The site on this DUF1493 family protein poses a mixed chemical problem. A binder must accommodate a patch of acidic side chains while also fitting against a helix whose surface is partly polar and partly hydrophobic.

Target sequence: MSRISLATATPTTSLALVKFLHQRLGLSLSAAQGYLRRGAEGFFYSAKLFHNDHVQREQELRDILAFFNSAQVPLLIVETDPDEEWNGVAPEPLQDCTMPQEHLFNLLQAHEEGYQ

Starting minibinder: SPEVEEALATLREYHARLKAGEELSDDEIEKGIAAVRIVWKKALEIGAEKISPEGQFFLSDIRVKMVKLYRELMARKAA

Backbone model:
């Protein structure tokens, strides 16, 4: 169906976010910090929707959205072909290819309803 | 809208030509990029509205295709 990839919209330094990425996603503390420092070039999360592990991935996405919203740190959200990785695209052209967070919530809801 | 329909027609043509191994001119690459922006903007407007799960899946397919074509056009622009 599609792949969802997440980065911060800008380079970010935050112990709370580093701890969250470590505790929730299993990234090492140094890897999490490295991704956050890279901003839009540091895609710290990527998962396929409608895959065998979709329940886990959908919950991970919801947890990430909730935490970053509470921290008021903007996310860069990219939806791509499930067989491709999103990389190497300049940040300004990404505005033409990124999705608003509300649209990701709507897509997750549609996926959940489709698995009833 | 006629603008979105024209953009989709352009993108269908360019996609077929690229798949066939054809080259696009610099002007055609820029026109293709502009057409992607038009379709993407429309998809964002629709996605902000309350729509069915089937509509969300259709928009997801459109978005994925637009990202793929955009990346291909940008790569050819850089070459």
């Amino acid at each position: 169906m599609s792949r969802i990839s997440l980065a911060t919209a800008t380079p970010t330094t935050s112990l709370a976010l580093v701890k969250f990425l470590h505790q929730r996603l299993g990234l090492s503390l140094s890897a999490a910090q490295g991704y956050l420092r890279r901003g839009a070039e540091g895609f710290f999360y990527s998962a396929k929707l409608f895959h065998n592990d979709h329940v886990q991935r959908e919950q991970e996405l919801r947890d990430i959205l909730a935490f970053f919203n509470s921290a008021q740190v903007p996310l860069l959200i990219v939806e791509t072909d499930p067989d491709e990785e999103w990389n190497g695209v300049a940040p300004e052209p990404l505005q033409d290819c990124t999705m608003p967070q509300e649209h990701l919530f709507n897509l997750l809801q549609a996926h959940e309803e489709g698995y009833q | 809208s006629p603008e979105v329909e024209e953009a989709l027609a352009t993108l269908r043509e360019y996609h077929a030509r690229l798949k066939a191994g054809e080259e696009l001119s610099d002007d055609e690459i820029e026109k293709g990029i502009a057409a992607v922006r038009i379709v993407w903007k429309k998809a964002l407007e629709i996605g902000a509205e309350k729509i069915s799960p089937e509509g969300q899946f259709f928009l997801s397919d459109i978005r994925v295709k637009m990202v793929k074509l955009y990346r291909e056009l940008m790569a050819r622009k850089a070459a």

All structures and binding outcomes here come from computation, and none has been measured. Each step mutates the parent, meaning the best binder so far.

Step 1 combines L to F at position 44, G to S at position 47 and Q to P at position 56. The original residues touch the target's P100, H103, N106 and A110. Relative to the parent, the variant is predicted to be a far poorer binder. No reliable pose emerges. Proline could disrupt the binder's third helix, but its effect is not isolated.

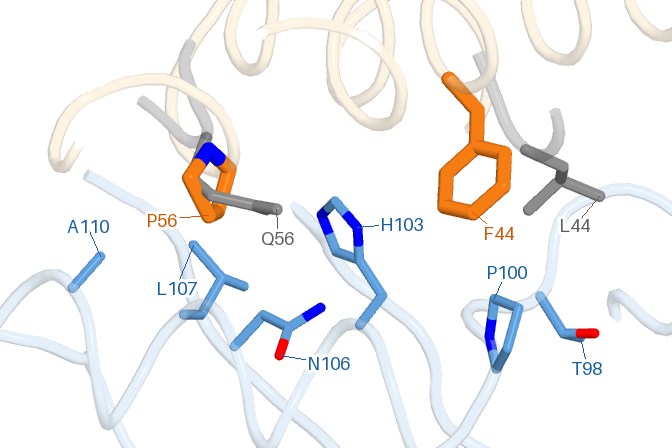
Q56P and L44F near target P100, H103, N106 and A110, with old side chains gray, new ones orange and target residues blue. Dashes in these pictures mark polar contacts in a single prediction; only those that persist from model to model count as bonds in the text.

Step 2 changes only G to Q at position 47, a loop residue whose backbone hydrogen-bonds to target N106. According to the prediction, the binder becomes worse at holding the target. Its placement is uncertain. Glycine may permit a turn that larger residues strain.

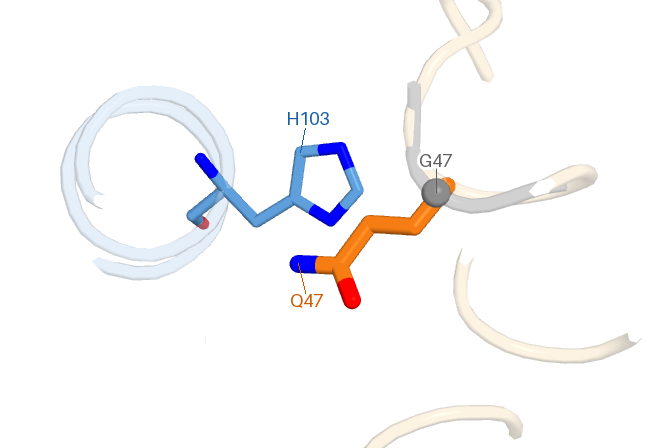
G47Q beside target H103.

Step 3 tries G to L at position 47, the same partner of target N106. Next to the parent, this variant is expected to bind worse. Leucine packs against target M99, H103 and L107, but the backbone bond from binder A48 to target H103 disappears. Again, the loop may need glycine's flexibility.

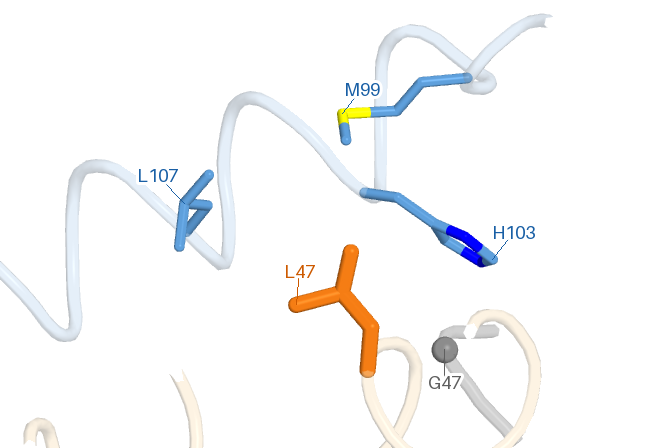
L47 of the G47L variant among target M99, H103 and L107.

Step 4 introduces K to L at position 68, where lysine forms salt bridges with target D81 and E84. The computed verdict is that the mutation is inconsequential. Leucine makes no lasting contact, suggesting that these bridges contribute little overall, as is common for charges exposed to water.

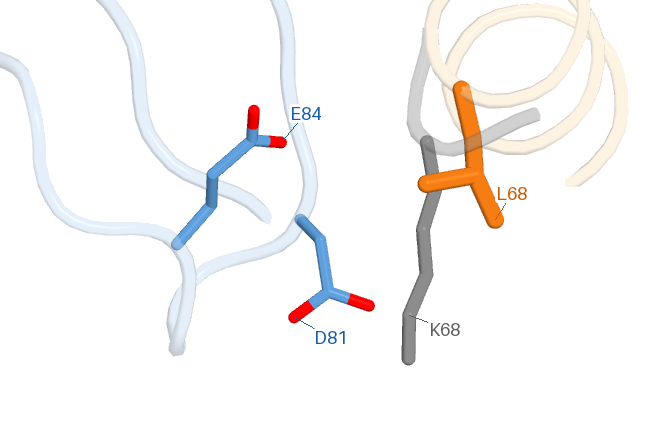
K68L near target D81 and E84.

Step 5 replaces the same bridging lysine, with K to F at position 68. Predicted binding improves, and this variant becomes the parent. Phenylalanine only grazes target E84. Binder R63 gains packing on target M99, while binder R37 loses its salt bridge to target D96. These contacts do not clearly explain the gain.

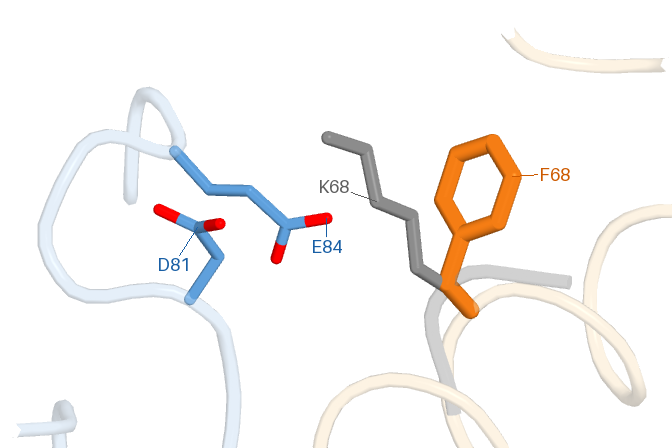
K68F near target D81 and E84.

Step 6 makes Q to M at position 56, which rests on target N106 and A110. The modelled result is a poorer binder than the parent. Methionine keeps both contacts, but neighboring binder F57 loses target A110. In this pose, the added hydrophobicity apparently finds nothing new to cover.

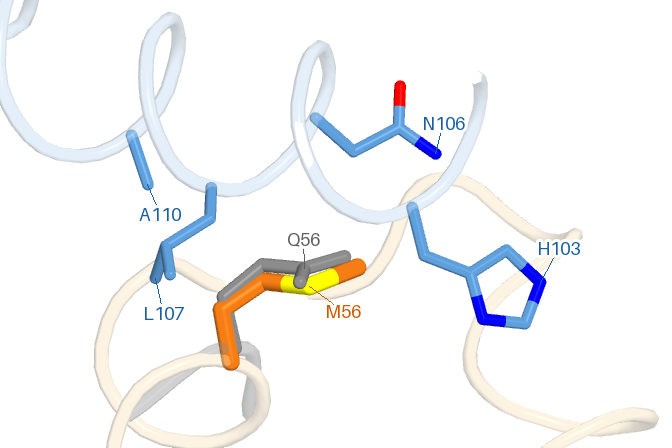
Q56M with target H103, N106, L107 and A110.

Step 7 is W to L at position 40, in the binder's second helix. Tryptophan packs on target C97 and hydrogen-bonds to the backbone of D96. The mutant is predicted to hold the target less well. Leucine still touches C97, and the bridge from binder R37 returns, but the large ring and its hydrogen bond donor are probably missed.

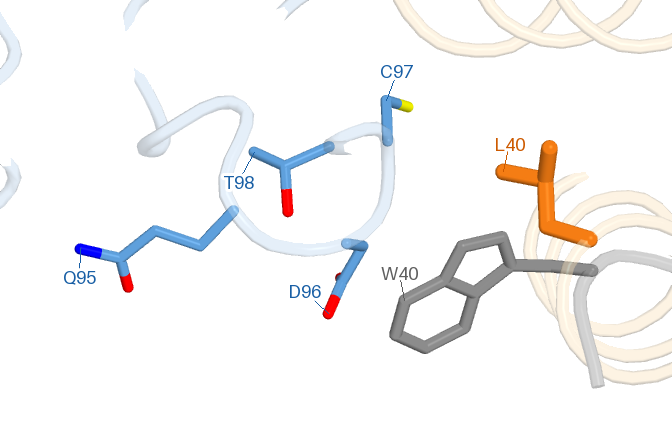
W40L beside target D96, C97 and T98.

Step 8 tests L to S at position 44, which packs on target P100 and H103 and bonds to H103 through its backbone. Variant and parent are expected to bind about equally well. Serine loses the packing but retains the bond, so leucine's bulk seems dispensable here.

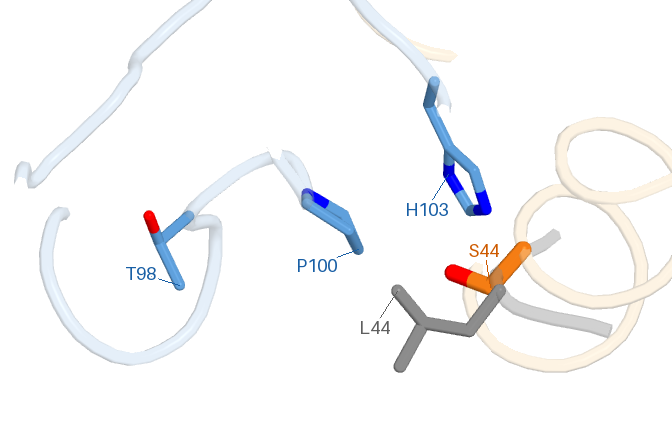
L44S near target P100 and H103.

Step 9 combines A to V at position 48, E to F at position 49 and V to Q at position 64. The two loop residues respectively bond to target H103 and brush N106, while the valine lies on target E79, T80 and D81. Computation judges the set highly detrimental. No dependable pose remains, and the cause cannot be assigned to one mutation.

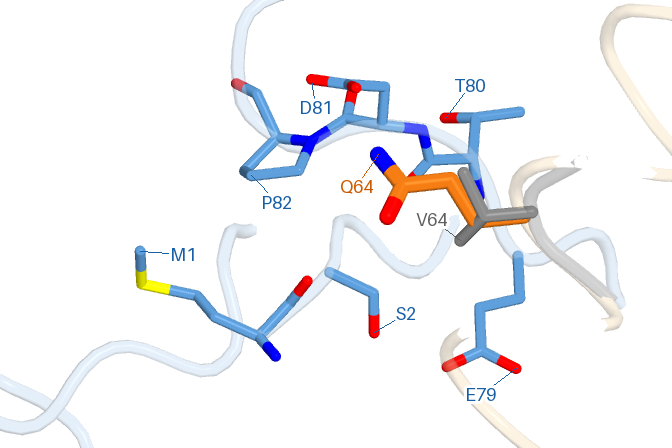
V64Q laid onto the parent's pose, near target E79, T80 and D81.

Step 10 brings together E to S at position 49, Q to M at position 56 and M to Q at position 74. In the parent, these respectively graze target N106, pack on N106 and A110, and pack on P93. Predicted binding improves greatly, and all three are carried forward.

The pose shifts. Binder M56 now lies against target H103, N106 and L107, while binder S49 and Q74 make no steady contact. Binder A43 and A48 gain backbone bonds to target H103 and E102, and binder R37 regains target D96. Since methionine alone was unfavorable, the benefit seems to depend on the combination, perhaps because the new pose offers it a more hydrophobic seat.

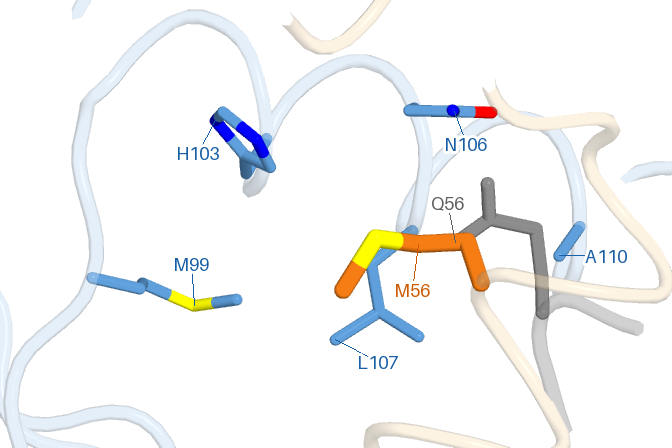
Q56M among target M99, H103, N106, L107 and A110.

Step 11 is the reversal F to K at position 68, where phenylalanine now packs on target E84. The prediction gives a better binder, which becomes the parent. Lysine lies against target D81 and E84 without a salt bridge, and binder Y70 gains target P93. A flexible, positive side chain may suit this acidic patch in the shifted pose, although phenylalanine was preferred earlier.

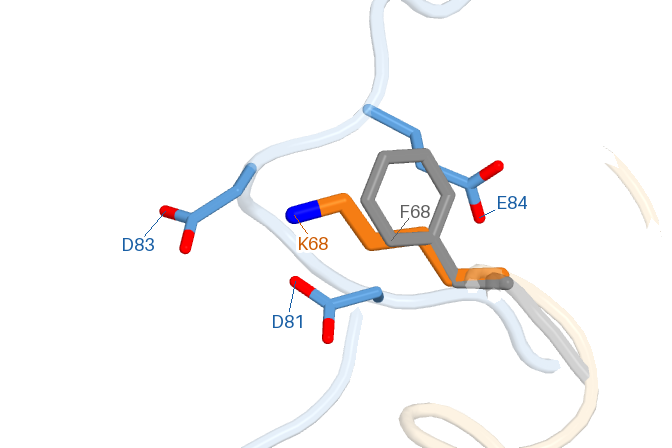
F68K near target D81, D83 and E84.

Step 12 makes R to N at position 37, the salt bridge partner of target D96. The model has this binder holding the target less firmly. Asparagine scarcely reaches D96, and binder R63 and V67 lose contacts with the same target segment. Arginine's length and charge probably help secure it.

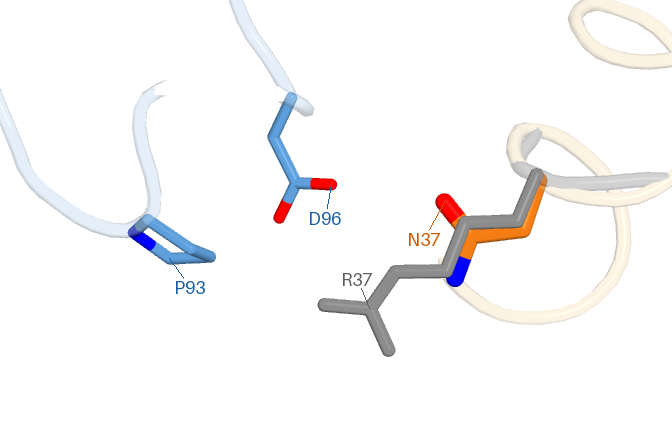
R37N near target P93 and D96.

Step 13 changes P to A at position 53, which sits against target A110 and E113. The variant is expected to bind about as well as the parent. Alanine keeps A110, and binder F57 picks it up too, possibly offsetting lost backbone bonds at binder A43 and A48. The proline ring appears unnecessary.

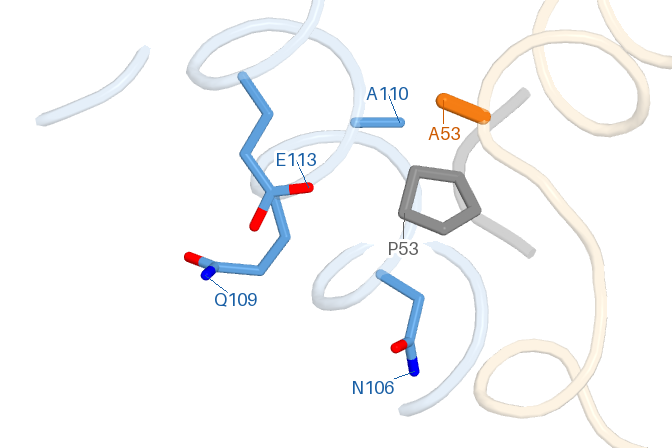
P53A beside target A110 and E113.

Step 14 introduces A to T at position 43, whose backbone bonds to target H103. The computed effect is strongly detrimental. Threonine makes only glancing contact with H103, the pose shifts, and binder W40 moves off target M99 onto C97 and T98. Because the backbone bond vanished harmlessly in step 13, poor accommodation of the branched side chain is the likelier cause.

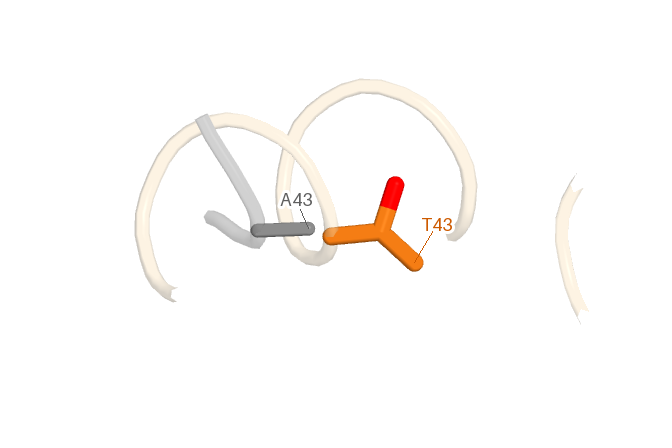
A43T with the old binder laid onto the new pose, and no target residue near enough to draw.

Step 15 is S to A at position 60, which hydrogen-bonds to target S2 and E79 and packs on L107. Predicted binding is essentially unchanged. Alanine just brushes S2 and E79, and binder F57 gains target A110. The hydroxyl's bonds may do little more than repay the cost of displacing water.

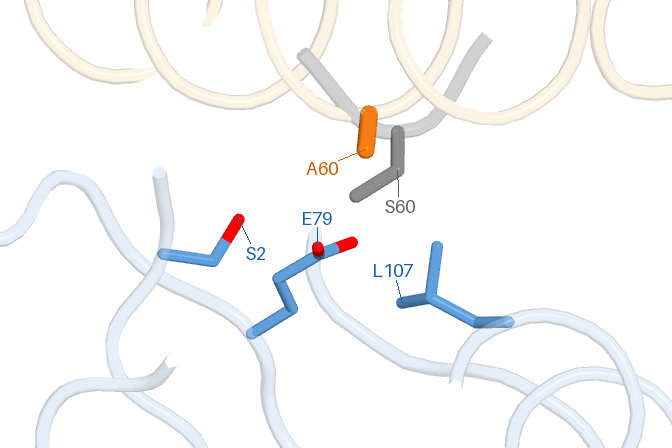
S60A with target S2, E79 and L107.

Step 16 combines R to W at position 37, F to Y at position 57 and S to T at position 60. Arginine bridges to target D96, phenylalanine packs on target H111, Y115 and Q116, and serine bonds to target S2 and E79. The variant is predicted to be a poorer binder. Tryptophan hydrogen-bonds to D96, tyrosine bonds to the Q116 backbone but leaves H111, and threonine packs without serine's bonds. Losing arginine's charge could contribute, as in step 12, though all three changes are suspects.

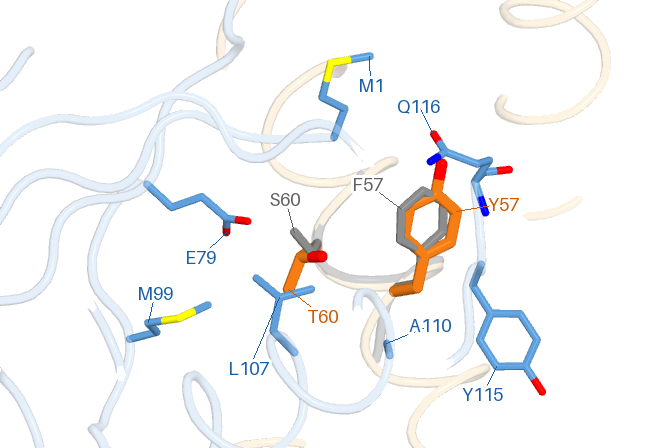
F57Y and S60T near target E79, L107, Y115 and Q116.

Step 17 joins A to R at position 48, I to V at position 51 and K to R at position 68. Alanine nestles against target E102 and H103, both loop residues make backbone bonds to target N106, and lysine rests on target D81 and E84. According to the prediction, the binder holds the target far worse. The pose shifts, binder R48 keeps only the N106 bond, and binder V51 loses steady contact, although binder R68 bridges to D81. Crowding in the loop is plausible but unproven.

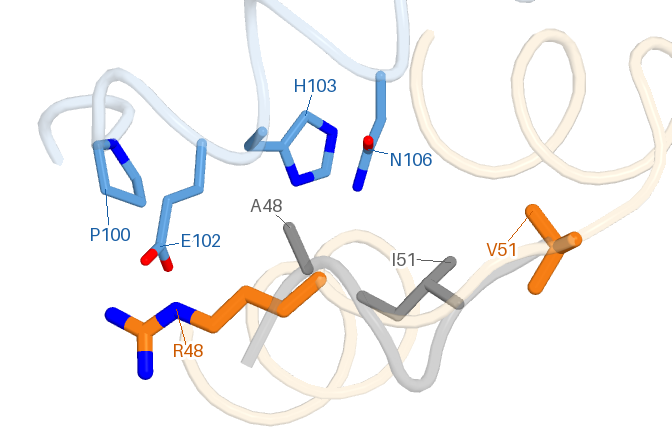
A48R and I51V near target P100, E102, H103 and N106.

The best design is the product of step 11, predicted to bind far better than the start. With lysine restored, it differs only by E to S at position 49, Q to M at position 56 and M to Q at position 74.

Final minibinder: SPEVEEALATLREYHARLKAGEELSDDEIEKGIAAVRIVWKKALEIGASKISPEGMFFLSDIRVKMVKLYRELQARKAA

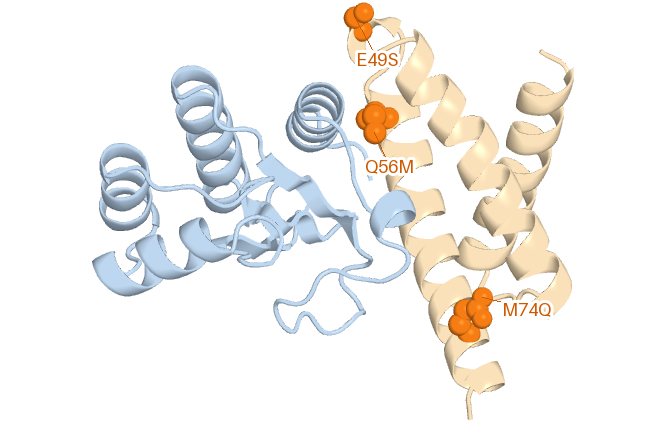
The final complex, with the target pale blue, the binder pale orange and side chains that differ from the start as orange spheres.

Against this target, the predictions favor positive binder side chains along the acidic surface: R37 at target D96, R63 at E79 and, in the final pose, K68 and R71 near D81 and E84. Of these, only positions 37 and 68 were varied. The target's M99 and its helix from E102 to H111 are covered by large binder residues, namely W40, F57 and M56, the last favored only alongside S49 and Q74.

Where the binder's second helix and loop approach target H103 and N106, the predictions favor small residues: A43, G47 and, less certainly, A48. Binder positions 44, 53 and 60 each tolerate a smaller side chain. The changes to avoid are branching at position 43, bulk at 47, shrinking W40 and giving up the charge of R37.